Researcher: The target is an ATPase from Gammaproteobacteria, possibly just one domain of it, and the binder is a nanobody.

The target sequence is: MRLIFMGSNTLAEGFALLGFETFPNATLETVENVLSELLKKQSKALVFLEDSLTTGSAFLQARSEATGIIITEIPALNKPDSYKPSVEELVEKVLGSAVL

The starting nanobody, numbered sequentially rather than by an antibody scheme, is: QVQLVESGGGSVQAGGSLRLSCAASGVLSGVKYLGWFRQAPGKQREFVAAIEVSGGDTYYADSVKGRFTITRDNAKNTMYLQMDSLKPEDTAVYYCNAHKKISPIHTEDYWGQGTQVTVSS

Modelled complex:
Amino acid sequence: MRLIFMGSNTLAEGFALLGFETFPNATLETVENVLSELLKKQSKALVFLEDSLTTGSAFLQARSEATGIIITEIPALNKPDSYKPSVEELVEKVLGSAVL
Amino acid sequence: QVQLVESGGGSVQAGGSLRLSCAASGVLSGVKYLGWFRQAPGKQREFVAAIEVSGGDTYYADSVKGRFTITRDNAKNTMYLQMDSLKPEDTAVYYCNAHKKISPIHTEDYWGQGTQVTVSS
Repeated sequence: MRLIFMGSNTLAEGFALLGFETFPNATLETVENVLSELLKKQSKALVFLEDSLTTGSAFLQARSEATGIIITEIPALNKPDSYKPSVEELVEKVLGSAVL
Repeated sequence: QVQLVESGGGSVQAGGSLRLSCAASGVLSGVKYLGWFRQAPGKQREFVAAIEVSGGDTYYADSVKGRFTITRDNAKNTMYLQMDSLKPEDTAVYYCNAHKKISPIHTEDYWGQGTQVTVSS
């Protein structure tokens, strides 16, 4: 199972410390290429995406329950709201403590 | 909550056309995508088409490009899937879908009950 983060450099640093494969400063093209590869190879993955990257045909296809790709959409650090969980809190919310 | 009701399914011969409709109601603020998925017997549910709510951009699975067209009537909160040049392999239950952001780190998908499309050769 692949553990993937695509988004800003700052969040990527936190995810890399947890052993995630990271794509810092990812673009929409980055997301399309990575998700298309996962779909083509039928790879199982947990993918954390920043909100600005949640678009494209591969993203929409990967939302199918049968793909084995779990996508968690998270806010960018620069959002003006006060919600700023640590990377560890984000991963625990999605996976639960028994997986980590 | 988002409620989705599909209509327009039925039986058609290969080469024919059908138009599916999806009426969306409930709390629609935060919906990012409206779209269609399908599931054939013994197969996994697959993406068909989607429209982005805030920009109107459309996306299609490769298997339906050039044959299917997704449109939306914003005034009626209704989405349509025009299906032309239908093939037997398009036979499936078609589900309307809404992808909605409900909190900063939580998204939710809403599904209709599905409508059967049958394409006979």

What is the site like?

Modeller: It spans helices, loops and a strand. The target presents polar Thr54 and Thr55, hydrophobic Phe59 and Leu60, and charged Asp51, Arg63 and Glu73. All structures and effects of swaps here are computed predictions, not measurements. Each candidate is compared with the template, the best design so far.

Researcher: True or false: p.Ile105Ala, in CDR3, strengthens binding to the target.

Modeller: False; predicted binding is essentially unchanged. Isoleucine rests against the target's Tyr83 and Lys93, whereas alanine makes a backbone hydrogen bond to Lys93. The bulky side chain seems dispensable, but removing it brings no gain, so the template stays.

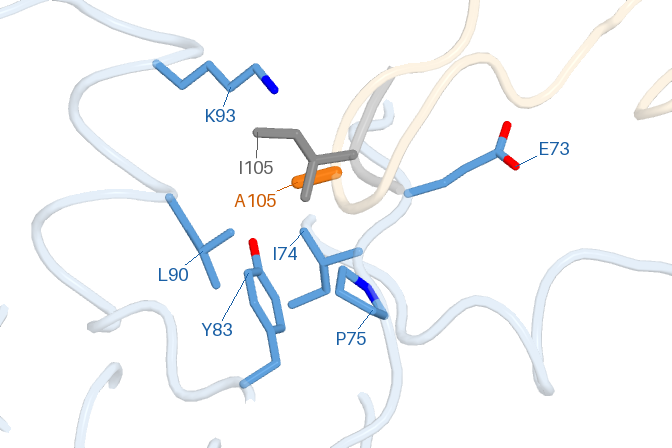
The p.Ile105Ala swap near the target's Tyr83 and Lys93, with the old side chain gray, the new one orange and target residues blue. Each close-up shows one of several predicted models, with close polar atoms joined by dashes; a bond that most other predictions lack is treated as absent in the text.

Researcher: Is binding better after p.Asp109Glu, also in CDR3, or not?

Modeller: Not better; it is predicted to be unchanged. Both acids form a salt bridge with the target's Arg63, so the extra length appears tolerated. The binder's Phe47 and Tyr60 also pick up contacts with the target's Ser57, to no clear benefit.

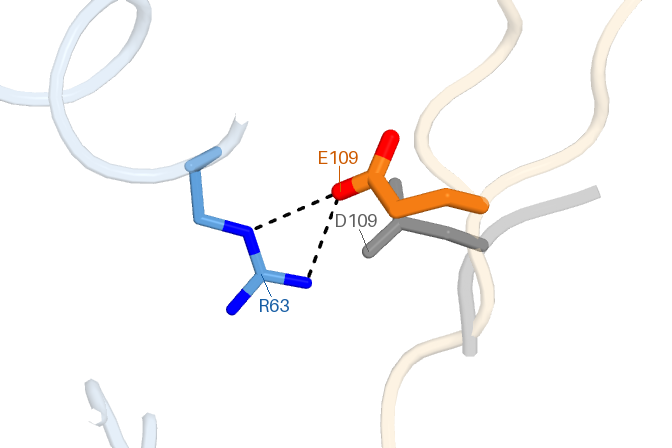
The p.Asp109Glu swap beside the target's Arg63.

Researcher: Does p.His99Gln, in the same loop, weaken the interaction?

Modeller: Yes, it is predicted to. Histidine lies against the target's Arg63 and hydrogen-bonds to both it and Glu73. With glutamine, the binder cannot be placed reliably. Glutamine can hydrogen-bond too, so the shape of the ring may matter.

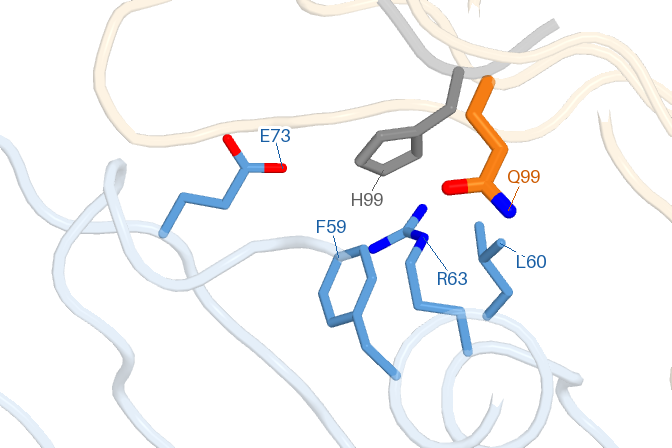
The p.His99Gln swap among the target's Phe59, Leu60, Arg63 and Glu73.

Researcher: True or false: p.Asp109Pro strengthens binding.

Modeller: False; predicted binding gets much weaker, and the docking becomes uncertain. Proline cannot replace the salt bridge from aspartate to the target's Arg63, and its ring may also constrain the CDR3 backbone.

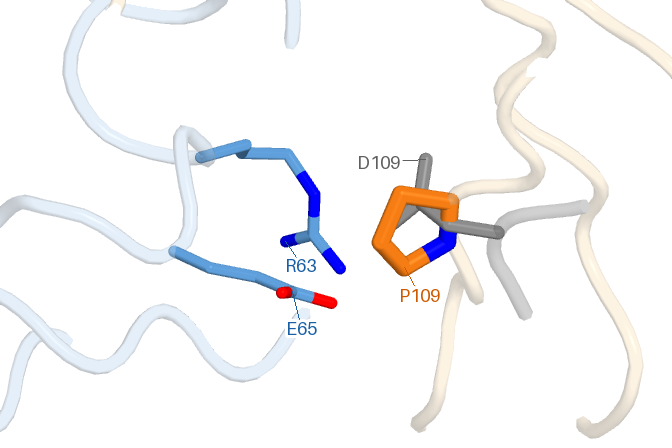
The p.Asp109Pro swap near the target's Arg63 and Glu65.

Researcher: Is binding better after p.Asp109Trp, or not?

Modeller: It's far worse in the prediction, again with no trustworthy arrangement. Tryptophan is bulky and uncharged. Since glutamate is tolerated while proline and tryptophan are not, the likely requirement is a negative charge facing the target's Arg63.

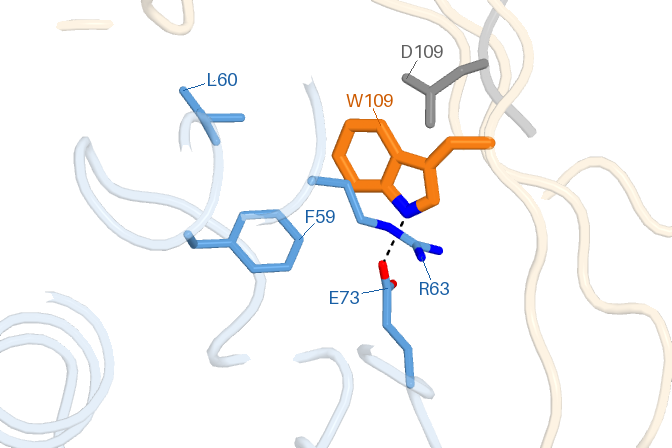
The p.Asp109Trp swap with the target's Phe59, Leu60, Arg63 and Glu73.

Researcher: Does p.Asn97Gly, at the start of CDR3, weaken the interaction?

Modeller: Yes, the modelled interaction weakens. Asparagine hydrogen-bonds to the target's Arg63, and glycine has no side chain to offer. The resulting complex is too uncertain to read, but reaching that arginine plausibly helps seat the binder.

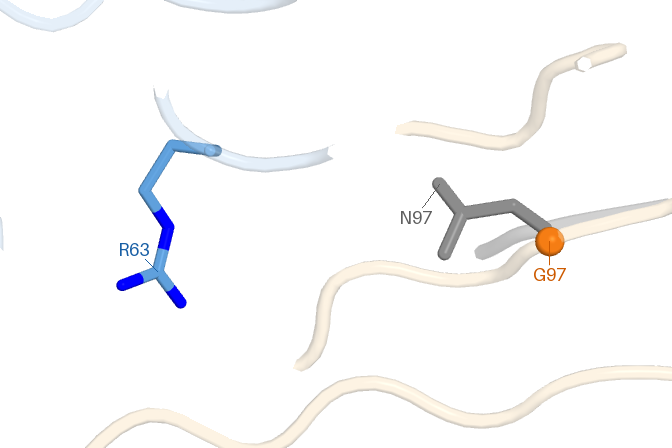
The p.Asn97Gly swap beside the target's Arg63.

Researcher: True or false: p.Tyr33Val, in CDR1, strengthens binding.

Modeller: False; binding is expected to be much weaker. Tyrosine hydrogen-bonds to the target's Thr55 and the backbone of Thr54, and leans on Leu60. Valine gives no dependable placement. Short and nonpolar, it probably cannot serve a patch that mixes hydroxyls with a hydrophobic side chain.

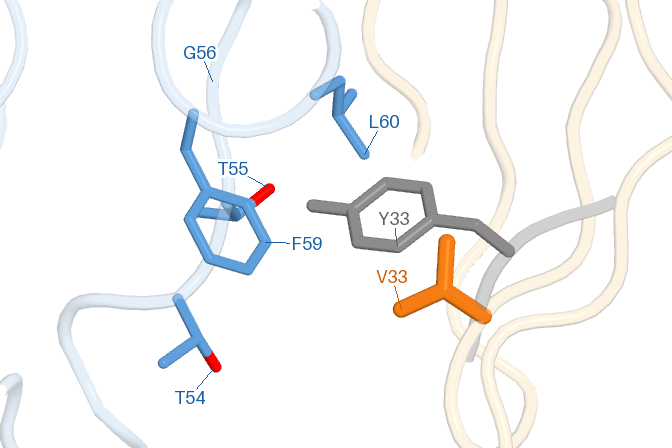
The p.Tyr33Val swap near the target's Thr54, Thr55 and Leu60.

Researcher: Is binding better after p.Ala50Val, in CDR2, or not?

Modeller: No, it's predicted to be worse. Alanine sits against the target's Leu60, and with valine the binder's position is unresolved. A larger hydrophobic group might seem to suit leucine, but there may be no room for a branched one.

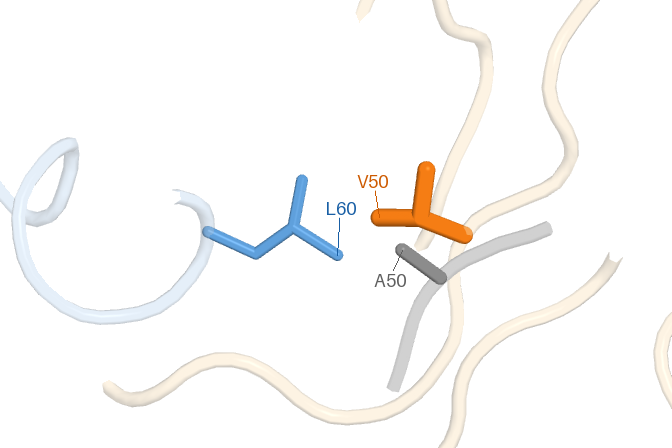
The p.Ala50Val swap beside the target's Leu60.

Researcher: Does p.Tyr33His weaken the interaction?

Modeller: No, the predicted interaction tightens. Histidine gives up tyrosine's bond to the target's Thr54 backbone, but keeps the hydrogen bond to Thr55 and the contact with Leu60, and now also nestles against Thr55. A compact polar ring seems to fit more closely while retaining chemistry that valine lacks. This candidate becomes the template.

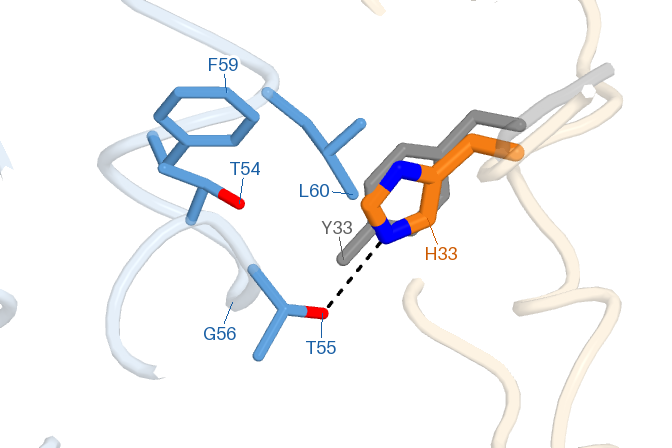
The p.Tyr33His swap near the target's Thr54, Thr55 and Leu60.

Researcher: True or false: p.Pro104Gly, in CDR3, strengthens binding.

Modeller: True, modelled binding improves. Proline lies on the target's Tyr83, while glycine only grazes Glu73 and Pro75. The binder's neighbouring Ile105, however, gains contact with the target's Thr72. Glycine's own contacts don't explain the gain; perhaps a more flexible loop settles better. The template now carries both His33 and Gly104.

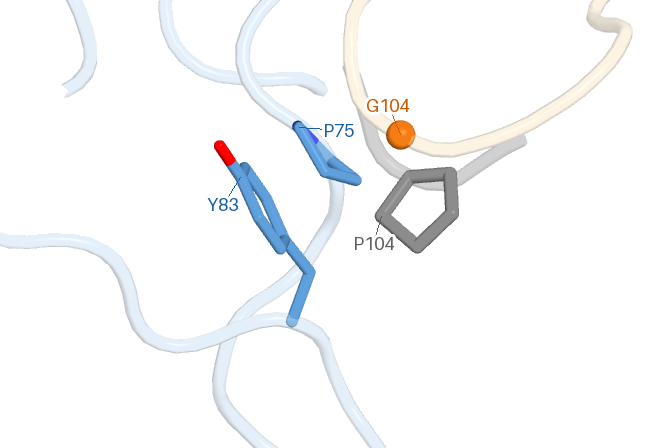
The p.Pro104Gly swap near the target's Pro75 and Tyr83.

Researcher: Is binding better after p.Ser54Ala, in CDR2, or not?

Modeller: Not better; the prediction is about the same. Neither residue touches the target consistently, so the hydroxyl probably contributes little. Elsewhere, the binder's Arg45 loses a backbone hydrogen bond to the target's Ser64 without evident cost. The template stays.

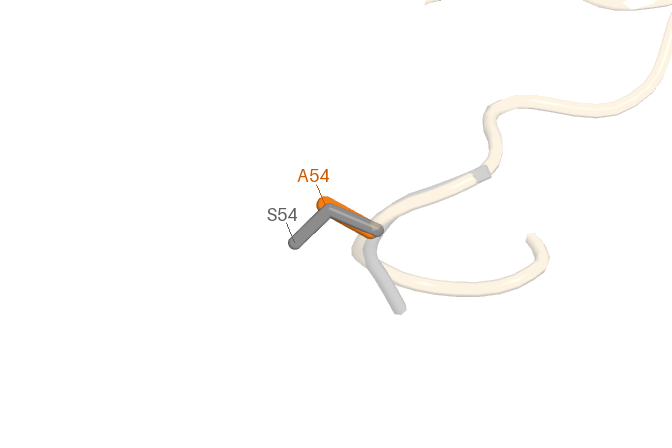
The p.Ser54Ala swap, with no target residue close enough to be drawn.

Researcher: Does p.Lys32His, in CDR1, weaken the interaction?

Modeller: No, the computed interaction is essentially unaffected. In this template, lysine forms a salt bridge with the target's Asp51 and hydrogen-bonds to Thr54 and to the backbone of both. Histidine makes no lasting contact, but the binder's Lys101 gains a hydrogen bond to the target's Thr54, which may compensate. Even a well-connected residue can be replaceable. Lysine stays in the template.

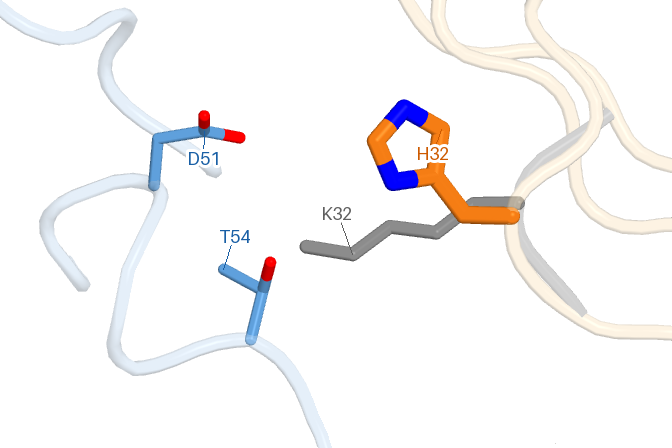
The p.Lys32His swap near the target's Asp51 and Thr54.

Researcher: True or false: p.Tyr59Leu, in CDR2, strengthens binding.

Modeller: False; expected binding is essentially unchanged. Leucine covers the target's Gly56 and Leu60 as tyrosine does, but drops the hydrogen bond to Thr55, which suggests that bond is optional. Meanwhile the target's Leu60 gains contact with the binder's Phe37 and loses it with Ala50.

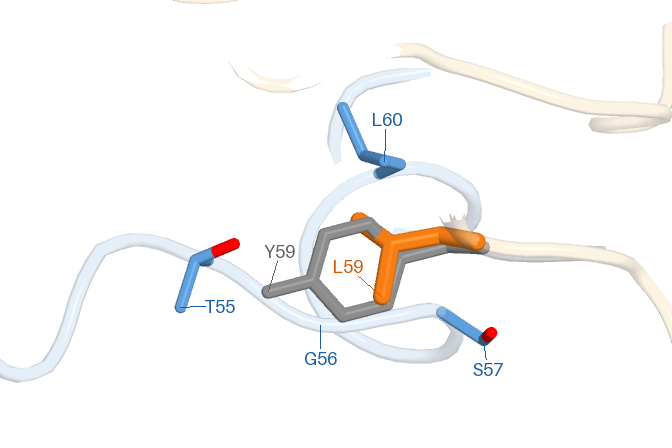
The p.Tyr59Leu swap near the target's Thr55, Gly56 and Leu60.

Researcher: Is binding better after p.His99Asp, or not?

Modeller: It's worse, as modelled. Histidine touches and hydrogen-bonds to the target's Arg63 and Glu73, whereas aspartate merely brushes Phe59 and Leu60. An acid might suit the arginine, but this one is short and may be repelled by the glutamate. The binder's Thr107 gains a hydrogen bond to that glutamate, while its Ala50 loses touch with the target's Leu60.

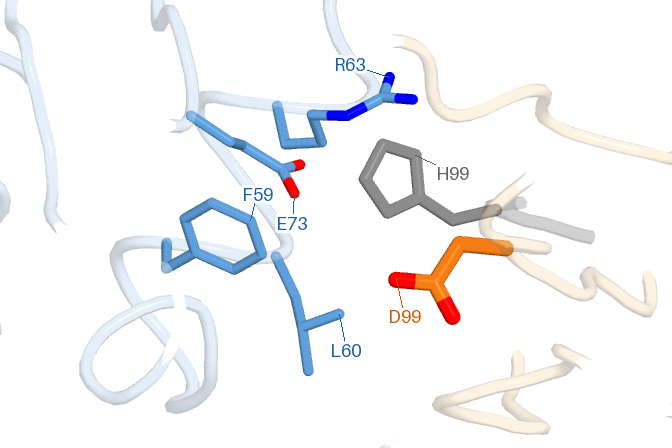
The p.His99Asp swap among the target's Phe59, Leu60, Arg63 and Glu73.

Researcher: Does p.Tyr59His weaken the interaction?

Modeller: No, it is predicted to be essentially unaffected. Histidine reproduces tyrosine's hydrogen bond to the target's Thr55 and its contacts with Gly56 and Leu60, although the binder's His33 loses its own bond to that threonine. Covering this surface seems to be enough, and all three residues manage it. The template keeps tyrosine.

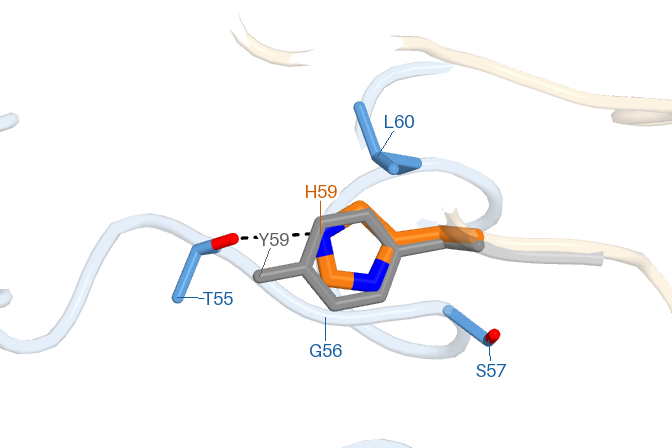
The p.Tyr59His swap near the target's Thr55, Gly56 and Leu60.

Researcher: True or false: p.Lys32Tyr strengthens binding.

Modeller: False; predicted binding gets weaker. Tyrosine trades lysine's links to the target's Asp51 and Thr54 for a hydrogen bond to Glu73, and the binder's His99 stops resting against that glutamate. Histidine at position 32 loses the lysine contacts harmlessly, so their loss alone is an unlikely cause. The larger ring may instead disturb the fit around the target's Glu73.

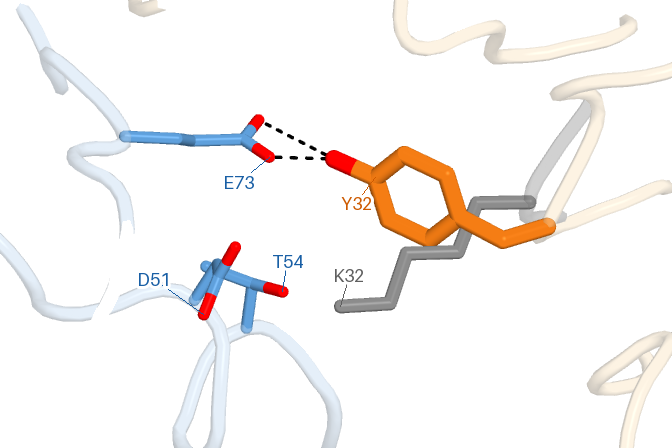
The p.Lys32Tyr swap near the target's Asp51, Thr54 and Glu73.

Researcher: Is binding better after p.His99Tyr, or not?

Modeller: No, it's predicted to be far worse. Tyrosine still touches the target's Arg63 and Glu73, keeps the hydrogen bond to Glu73 and adds contact with Phe59, but lacks histidine's bond to Arg63. Those changes hardly explain so large a drop. With glutamine and aspartate also worse, this spot seems to need histidine's particular size and polarity.

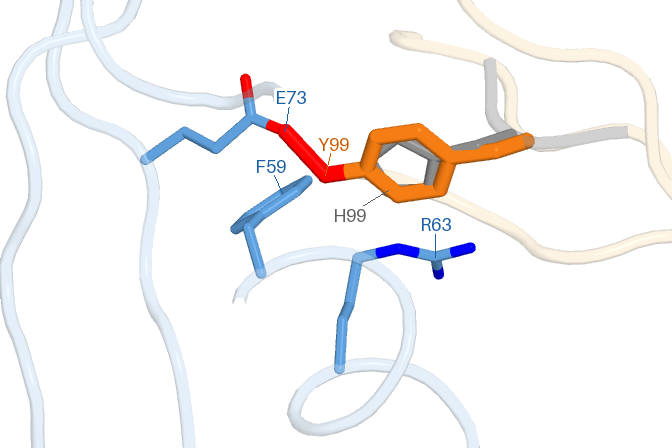
The p.His99Tyr swap among the target's Phe59, Arg63 and Glu73.

Researcher: Does p.Asn97Tyr weaken the interaction?

Modeller: No, the modelled interaction tightens. Tyrosine hydrogen-bonds to the target's Arg63 as asparagine does, and also lies against it. Aromatic rings pair well with arginine, which may explain the gain, and the result with glycine points the same way. The binder's His99 gives up its contacts with that arginine and meets the target's Phe59, while the binder's Lys101 gains a hydrogen bond to the target's Thr54. This swap joins the template.

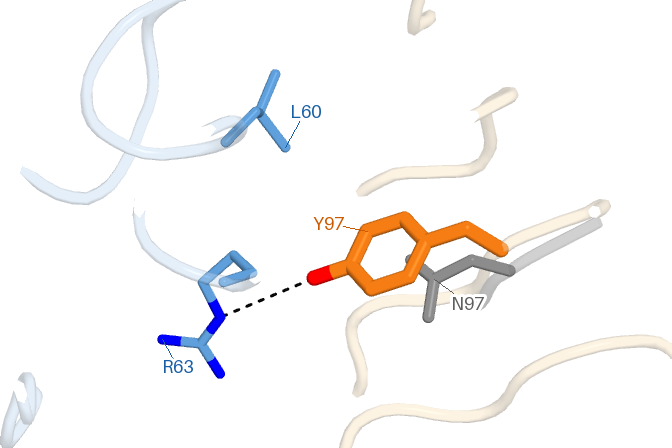
The p.Asn97Tyr swap near the target's Leu60 and Arg63.

Researcher: Which design is best overall?

Modeller: The one combining p.Tyr33His, p.Pro104Gly and p.Asn97Tyr. It is predicted to bind far better than the starting nanobody, with a confidently modelled interface.

Its sequence is: QVQLVESGGGSVQAGGSLRLSCAASGVLSGVKHLGWFRQAPGKQREFVAAIEVSGGDTYYADSVKGRFTITRDNAKNTMYLQMDSLKPEDTAVYYCYAHKKISGIHTEDYWGQGTQVTVSS

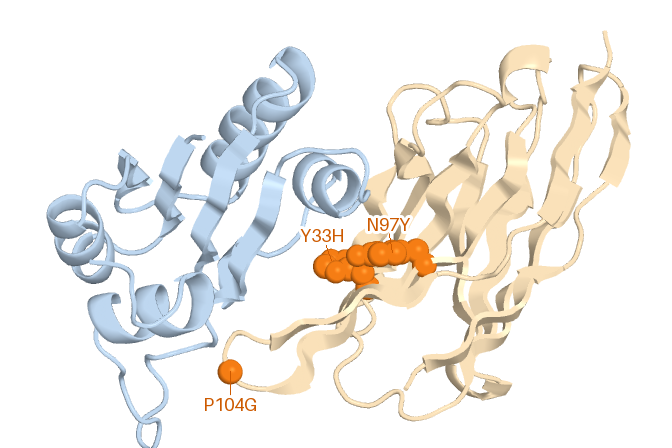
The whole final complex, with the target pale blue, the binder pale orange and side chains that differ from the start as orange spheres.

Researcher: So what does this target want from a binder?

Modeller: The predictions favor engaging the target's Arg63 with both an acid at binder position 109, either aspartate or glutamate, and a hydrogen-bonding aromatic, tyrosine, at 97. They favor histidine at 99, which ends up against the target's Phe59 and Glu73, although its replacements were all tried before Tyr97 was added. The binder's Lys101 bridges to the target's Asp51 and Glu73, but no swap tests it.

Around the target's Thr55 and Leu60, they favor a compact polar ring at binder position 33 and a small residue at 50, with the framework's Phe37 and Phe47 also covering that leucine. Glycine is preferred to proline at 104, perhaps for flexibility. There is more latitude at binder position 59, which accepts tyrosine, leucine or histidine; 54 and 105 tolerate alanine, and 32 tolerates histidine.

The predictions argue against removing the binder's charge at 109 or its side chain at 97, replacing His99, putting valine at 33 or 50, and placing tyrosine at 32.